# Designing a minibinder for a bacterial DUF3467 domain-containing protein

Target, a DUF3467 domain-containing protein: MSQDNKKEGLNIELNEDIAEGVYSNLAIINHSPSDFVVDFIQMMPGVKKAKVKSRVILTPQHAKRLMKALKDNISKFENQHGEIKDLDPSSGIPINFGGPTPLA

Starting binder: SFHVSLVFKSLADMMRLAEILMSTVEENDNLSADEIRRITAQLVETIKLLPDDSPQSRAIRRRANEVLALLDKKYPDLFKIFYKEMQ

This is the structural model for those sequences.
């Protein structure tokens, strides 16, 4: 009802096609003195070419800040949900006999 | 001139990259210098990223080395230059 007098909570728009995101199973990072380029790539079984699904271009300063922010976020995730493991346990082989104690 | 860093989701994806690169080198007799350099860098980095000496990691290393050997066979002068740069 009184929507005309209130601003949106965000000045950022996220369209649905972007909100779906992209699947990536390989990232390639390159740099020059002025730019970091992060390519998110999808490799498909039986397909001889991989596709770059998203390219992000960052300054060296922004790339460094992104790395720190990601590391902090991963630390928070691990504090709440336990250590992130390197291997996918989908094979059916038993894992975590005597595994880590959950954090409170 | 540029270093490449690779981030794989899984060991299976590391092998998948090696297989794609093998097919690329096998099926093309006229790769450009830039393509040879890129492929060499990706294989070298894949080998460096192997997490252990498990049978799966050894298989990936073997396959990547087979692609490097094929590059050396098909493009010996360019391959030696690029491979040396990455050591």
């Amino acid at each position: 009802m009184s929507q005309d007098n209130k601003k949106e909570g965000l000045n950022i728009e996220l369209n649905e096609d972007i909100a779906e995101g992209v699947y990536s199973n390989l990232a390639i990072i390159n740099h020059s003195p002025s730019d970091f380029v992060v390519d998110f790539i999808q490799m498909m079984p039986g397909v001889k070419k991989a596709k770059v699904k998203s390219r992000v271009i960052l300054t060296p300063q922004h790339a460094k800040r992104l790395m720190k922010a990601l590391k902090d976020n991963i630390s928070k995730f691990e504090n709440q949900h336990g250590e992130i493991k390197d291997l996918d346990p989908s094979s059916g082989i038993p894992i975590n006999f005597g595994g880590p104690t959950p954090l409170a | 001139s540029f270093h490449v860093s690779l981030v794989f989701k899984s060991l299976a994806d590391m092998m998948r990259l090696a297989e794609i690169l093998m097919s690329t080198v096998e099926e093309n007799d006229n790769l450009s210098a830039d393509e040879i350099r890129r492929i060499t860098a990706q294989l070298v980095e894949t080998i460096k990223l192997l997490p252990d000496d498990s049978p799966q990691s050894r298989a990936i290393r073997r396959r990547a080395n087979e692609v490097l050997a094929l590059l050396d066979k098909k493009y010996p002068d360019l391959f030696k230059i690029f491979y040396k740069e990455m050591q």

All structures and outcomes here are computed predictions, untested by experiment.

## 1. D13W

Is the D13W variant predicted to bind more strongly or more weakly than the starting design, the first template?

Far more weakly. In the binder's first helix, D13 hydrogen-bonds to target N25 and rests against N25 and M43. The variant cannot be placed reliably, perhaps because tryptophan replaces a small hydrogen-bond acceptor with a bulky ring.

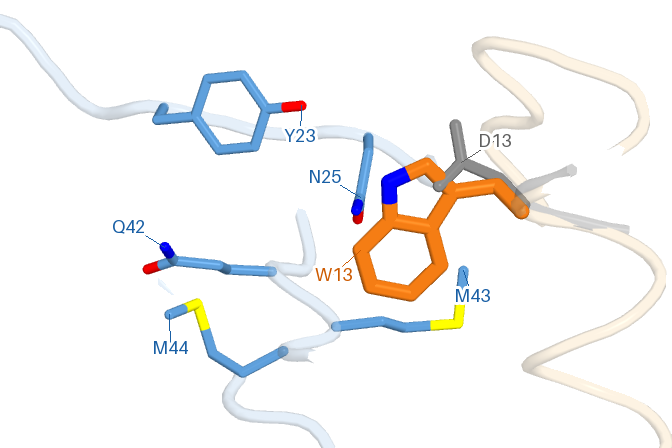
D13W overlaid on the template's pose near target N25 and M43, with the old side chain gray, the new one orange and target residues blue. These views use one predicted model apiece and draw its polar contacts as dashes; the text goes by what most predictions agree on, which may be fewer bonds.

## 2. F8L

What is F8L likely to do to binding?

Likely diminish it greatly. F8, on the binder's strand, lies against target L26, and with leucine no dependable pose emerges. Leucine is also hydrophobic, so the ring's size or flat shape probably matters.

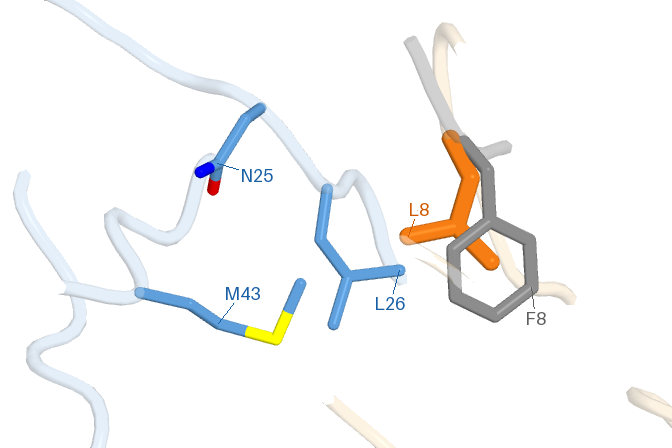
F8L overlaid on the template's pose, beside target N25, L26 and M43.

## 3. V7L/D13A/E27L

Does V7L/D13A/E27L strengthen the binder's modelled hold on the target?

No, predicted binding gets much weaker. In the template, binder V7 pairs its backbone with target A27, while binder E27 has no stable partner. D13A removes the group that hydrogen-bonds to target N25, a plausible cost, but the variant's placement is uncertain and the swaps cannot be judged separately.

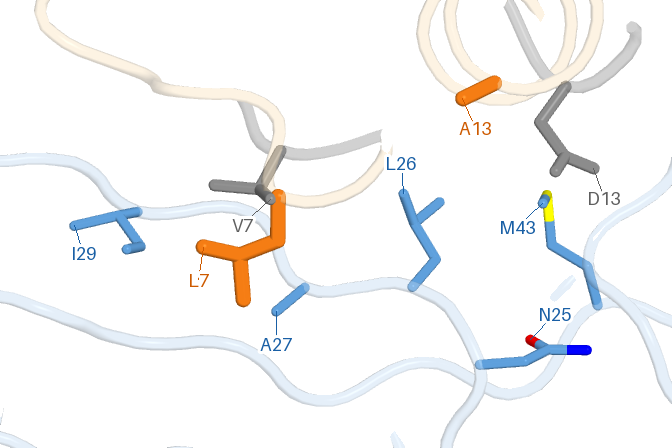
V7L and D13A with target N25, A27 and M43.

## 4. R16W

Is the predicted effect of R16W on affinity positive, negative or null?

Strongly negative. R16, in the binder's first helix, leans on target M43 and P45. Tryptophan leaves the pose unresolved, possibly because a rigid ring cannot follow this surface as arginine's flexible chain does.

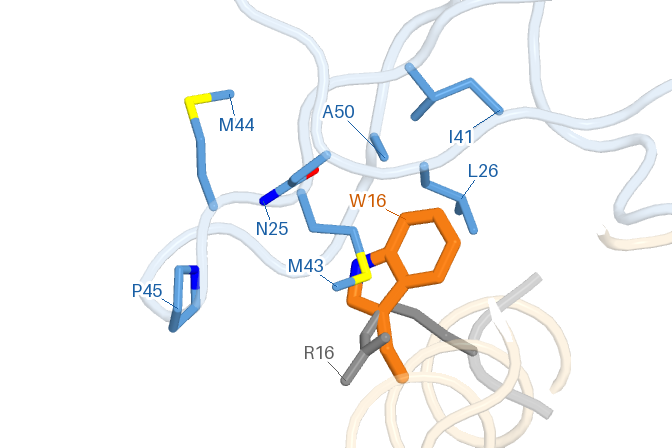
R16W near target M43, M44 and P45.

## 5. K9N

Might the K9N variant be expected to bind the target more poorly?

No, it should bind better, and it becomes the template. Like lysine, asparagine in this binder loop hydrogen-bonds to target Y23, touches target N25 and pairs with its backbone. In a shifted pose it adds a hydrogen bond to the backbone of target S24. A short amide may suit this polar spot because it can donate and accept hydrogen bonds at close range.

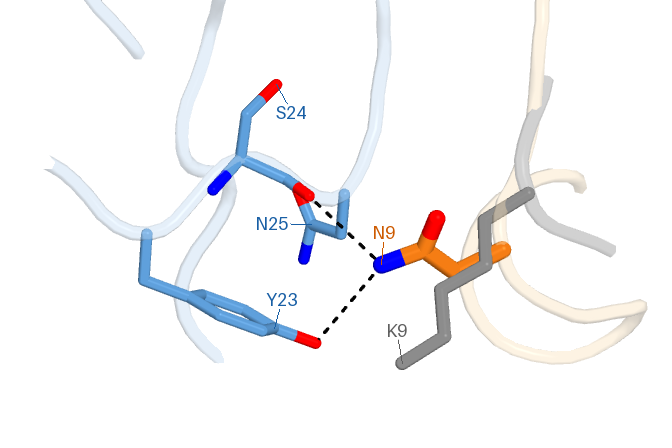
K9N with target Y23, S24 and N25.

## 6. L50W

Which better describes the L50W variant: a stronger predicted binder than the new template, or a weaker one?

A much weaker one. Binder loop residue L50 only grazes target S90, whereas tryptophan settles against target I93. However, the pose moves and binder L17 loses target M43, suggesting that the new contact comes at the expense of more useful packing.

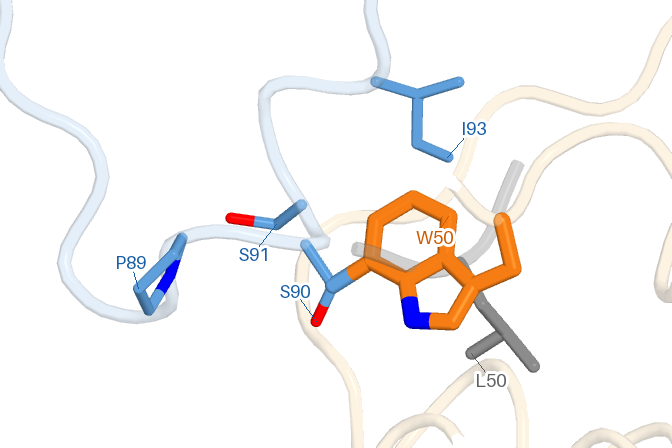
L50W beside target P89, S90, S91 and I93.

## 7. V4W/S5P/F8W

How is V4W/S5P/F8W likely to affect binding?

It is expected to diminish it sharply. In the template, binder V4 brushes target I28 through N30, binder S5 pairs with the backbone of target I29, and binder F8 meets target L26. The variant has no trustworthy pose. Proline lacks the backbone NH used in strand pairing, though either tryptophan could also be responsible.

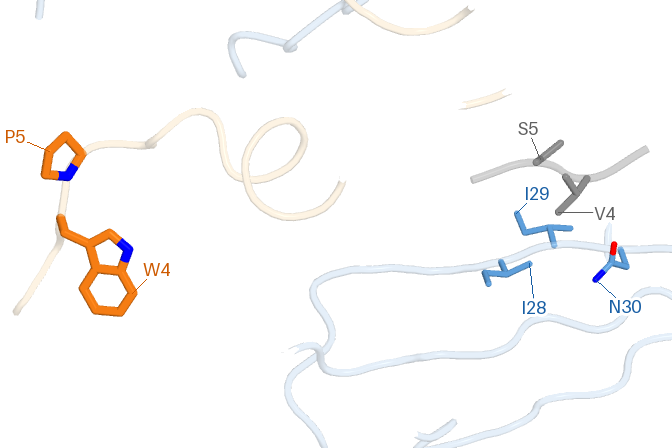
V4W and S5P overlaid on the template's pose, near target I28, I29 and N30.

## 8. L6A

Does L6A tighten the binder's predicted grip?

No, it loosens it greatly. L6, on the binder's strand, sits against target L26 and I28. Alanine probably offers too little hydrophobic surface to cover them, and the binder no longer docks convincingly.

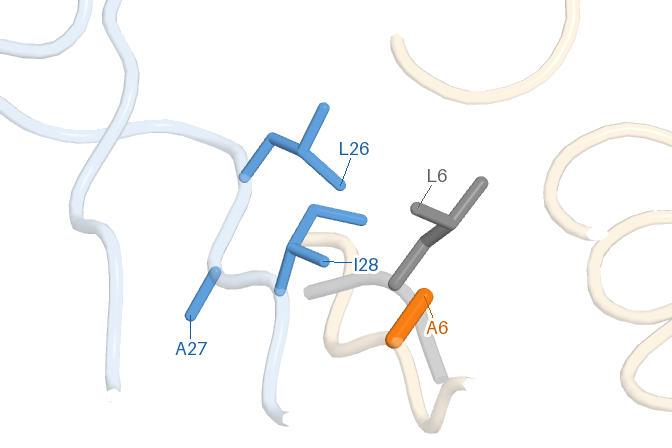
L6A with target L26, A27 and I28.

## 9. L6N

Is the computed effect of L6N on affinity positive, negative or null?

Very negative. Asparagine is near leucine in size, yet it too gives no reliable pose. Its polar amide is presumably a poor neighbor for target L26 and I28, so binder position 6 seems to need both bulk and hydrophobicity.

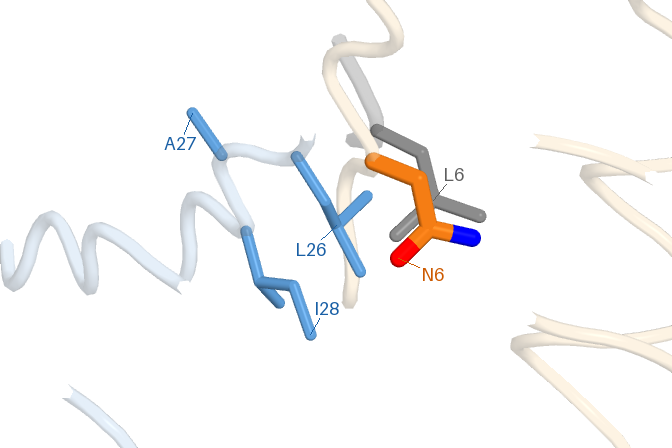
L6N overlaid on the template's pose, beside target L26, A27 and I28.

## 10. N9Q/N30D/D77E

Might the N9Q/N30D/D77E variant be expected to bind more poorly?

Yes, poorer binding is expected. Glutamine keeps the contacts with target Y23 and N25 but loses the hydrogen bond to target S24. Its extra length may misplace the amide. Binder positions 30 and 77 make no lasting contact before or after, though their swaps cannot be ruled out.

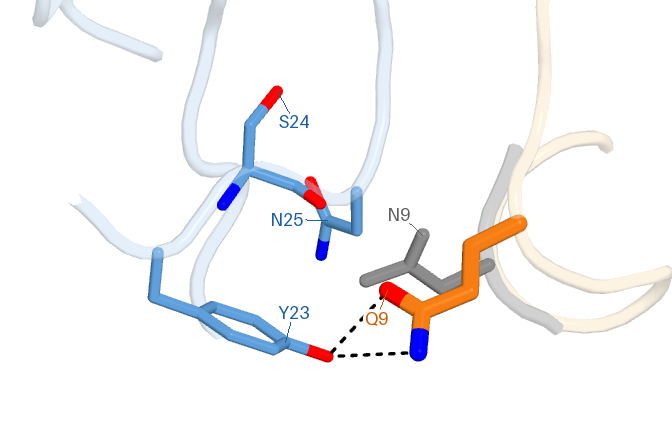
N9Q with target Y23, S24 and N25.

## 11. L6M/M14Y/R16F

Is the L6M/M14Y/R16F variant modelled as a stronger binder than the template, or a weaker one?

A far weaker one, with no settled pose. Binder M14 has no regular target partner, but L6 covers target L26 and I28, and R16 meets target M43 and P45. Both positions are sensitive to single swaps, which makes them the likelier suspects.

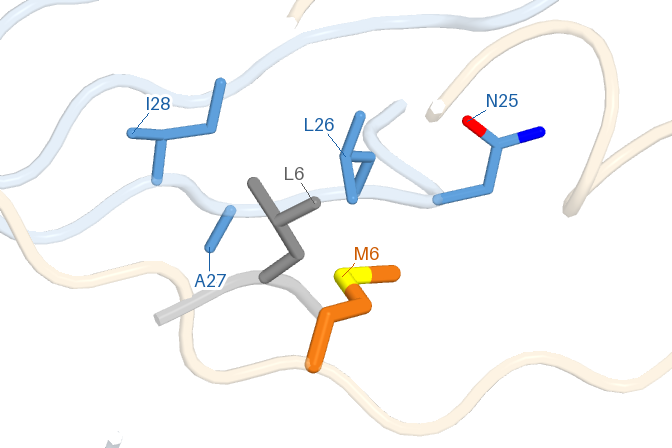
L6M near target L26 and I28.

## 12. D52M

What is D52M likely to do to binding?

Likely nothing much, so the template is kept. Binder loop residue D52 only skims target P89, and methionine finds no consistent partner as the pose shifts. Little appears to be lost or gained.

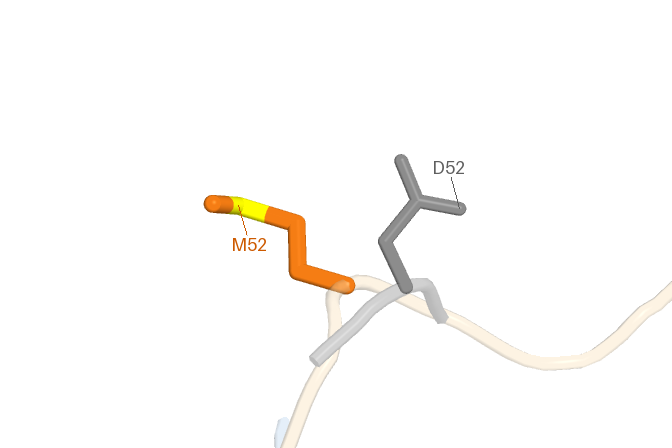
D52M with the template overlaid on the new pose and no target residue near enough to draw.

## 13. K80R

Does K80R strengthen the binder's modelled hold?

No, predicted binding stays roughly where it is, and the swap is not retained. The pose moves, but neither positively charged side chain engages the target steadily from this spot in the binder's fourth helix.

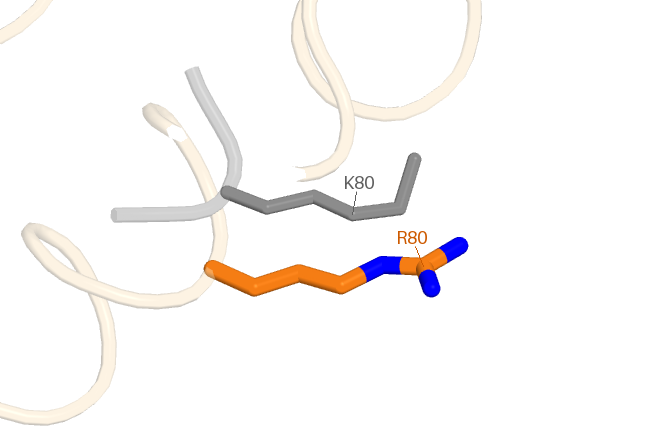
K80R, with no target residue close enough to show.

## 14. V7S/L17F/D52M

Is the predicted effect of V7S/L17F/D52M on affinity positive, negative or null?

Positive, and these swaps join K9N in the template. Binder S7 gives up valine's packing against target A27 but keeps the backbone pairing. Binder F17 meets target L26 and M43 as leucine does, with a larger, aromatic side chain. Binder position 52 trades a faint touch on target P89 for packing against S91.

The pose shifts, bringing binder F8 onto target M43 and binder L11 onto target L87, while binder N9 loses its bond to target S24. Fuller hydrophobic packing may explain the gain, but no swap earns sole credit, and D52M alone is neutral.

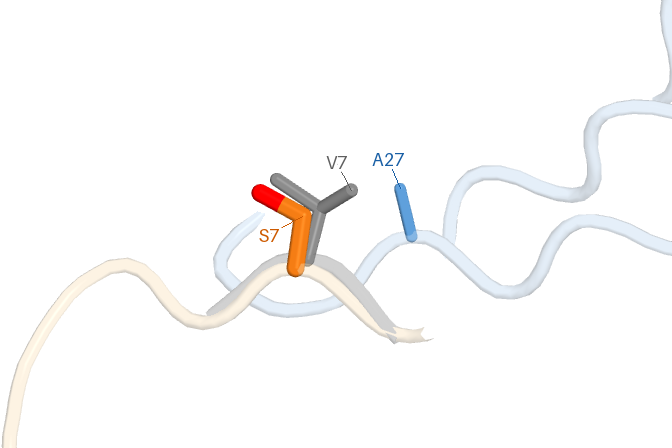
V7S beside target A27, with the previous template overlaid on the new pose.

## 15. S7I/F8I/D13N

Might the S7I/F8I/D13N variant be expected to bind more poorly than this template?

Yes, far poorer binding is expected. Binder I7 gains packing against target A27, but I8 loses target M43, and N13 loses target N25. As the pose moves, binder N9 also lets go of N25, L11 switches from target L87 to F97, and I20 reaches target K49. The loosening around N25 and M43 plausibly outweighs the additions.

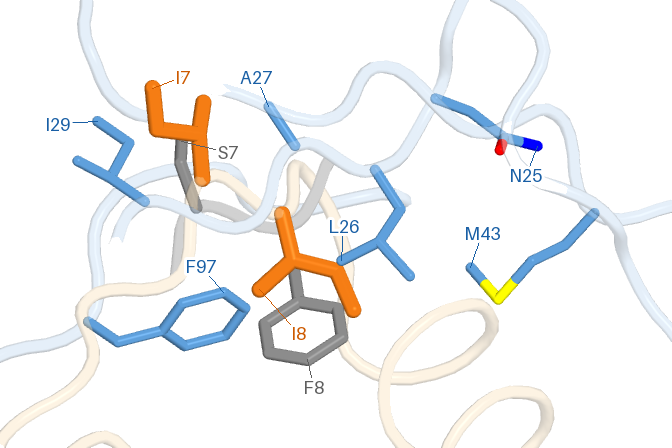
F8I and S7I near target L26, A27 and M43, with the template overlaid on the new pose.

## 16. K73E

Which better describes the K73E variant: a stronger predicted binder than the template, or a weaker one?

A weaker one. Position 73, in the binder's third helix, has no stable target contact with either charge, so the effect seems indirect. The pose shifts: binder E27 gains a salt bridge to target K48, but binder L11 leaves target L87, and binder R16 and I20 leave target M43.

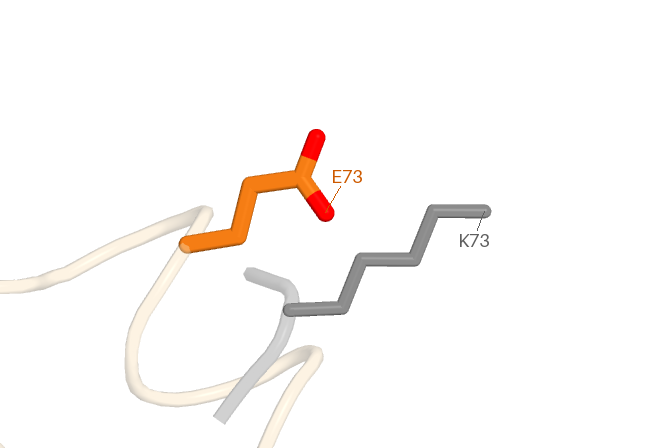
K73E, with no target residue within drawing distance.

## 17. F2Y

What is F2Y likely to do to binding?

Likely diminish it. Binder loop residue F2 has no persistent partner, and tyrosine only brushes target N30, which explains little. Elsewhere, binder L11, I20 and S23 lose target L87, M43 and K48, respectively. Those losses may outweigh the salt bridge gained between binder E27 and target K48.

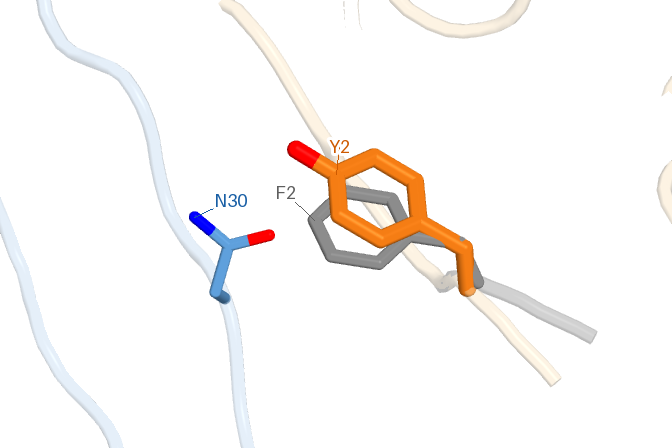
F2Y beside target N30.

## 18. S7T/R61T/F79I

Does S7T/R61T/F79I strengthen the binder's predicted hold?

No, it weakens it. Binder T7 still pairs with target A27, and I79 still meets target F97. Binder T61 keeps target I93 but lacks arginine's hydrogen bond to target S90, perhaps for want of reach. Binder E27 and M86 gain target K48 and L103, respectively, while L11 loses target L87 and R16 loses target M43 and P45. Any of the swaps could contribute.

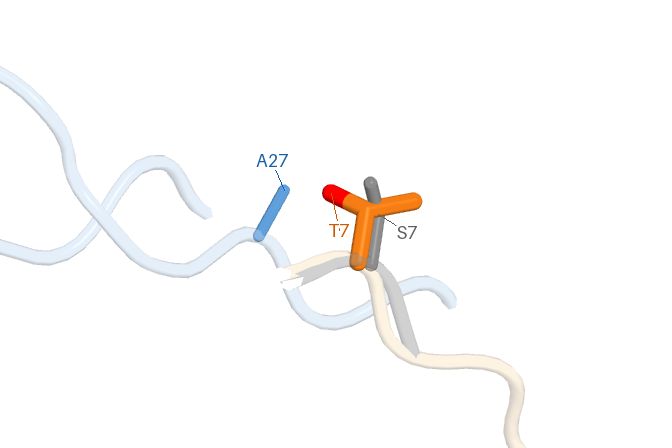
S7T beside target A27.

## 19. F8P/L11M/F79I

Is the computed effect of F8P/L11M/F79I on affinity positive, negative or null?

Strongly negative, with no credible pose. In the template, binder F8 covers target L26 and M43, L11 meets target L87, and F79 meets target F97. Proline removes an aromatic ring and may distort the strand, making it the leading but unproven cause.

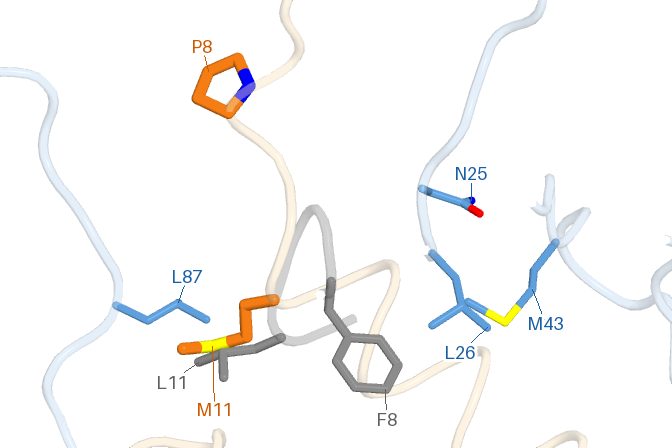
F8P and L11M overlaid on the template's pose, near target L26, M43 and L87.

## What the target wants from a binder

The best design is variant 14, which carries V7S/K9N/L17F/D52M and is predicted to bind far better than the start.

Its sequence: SFHVSLSFNSLADMMRFAEILMSTVEENDNLSADEIRRITAQLVETIKLLPMDSPQSRAIRRRANEVLALLDKKYPDLFKIFYKEMQ

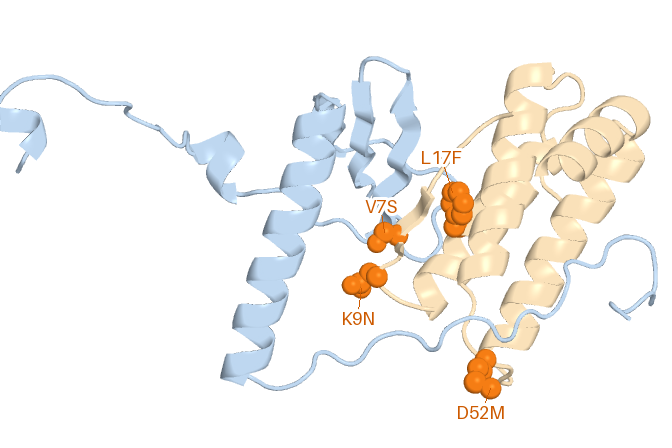
The final complex, with the target pale blue, the binder pale orange and side chains that differ from the start as orange spheres.

The predictions favor a binder strand whose backbone pairs with target I29 and A27 through positions 5 and 7, where serine suffices. Beside it, they favor hydrophobic cover for target L26 and M43 from binder F8 and F17, with I20 and the long chain of R16 also against M43. Binder L6 is worth keeping, although it is not among the final pose's steady contacts.

Around target Y23 and N25, the predictions favor short polar side chains, binder N9 and D13. The target's loop from L87 to F97 offers further support: hydrogen bonds with binder R61, N65 and the L50 backbone, and packing with binder L11, I47, M52, F79 and Y83. Most of these are not tested singly.

The predictions argue against tryptophan at binder positions 13, 16 and 50, a small or polar residue at 6, replacing F8, and probably proline in the strand. They also show no net benefit from a new peripheral contact when packing around target M43 is lost along the way.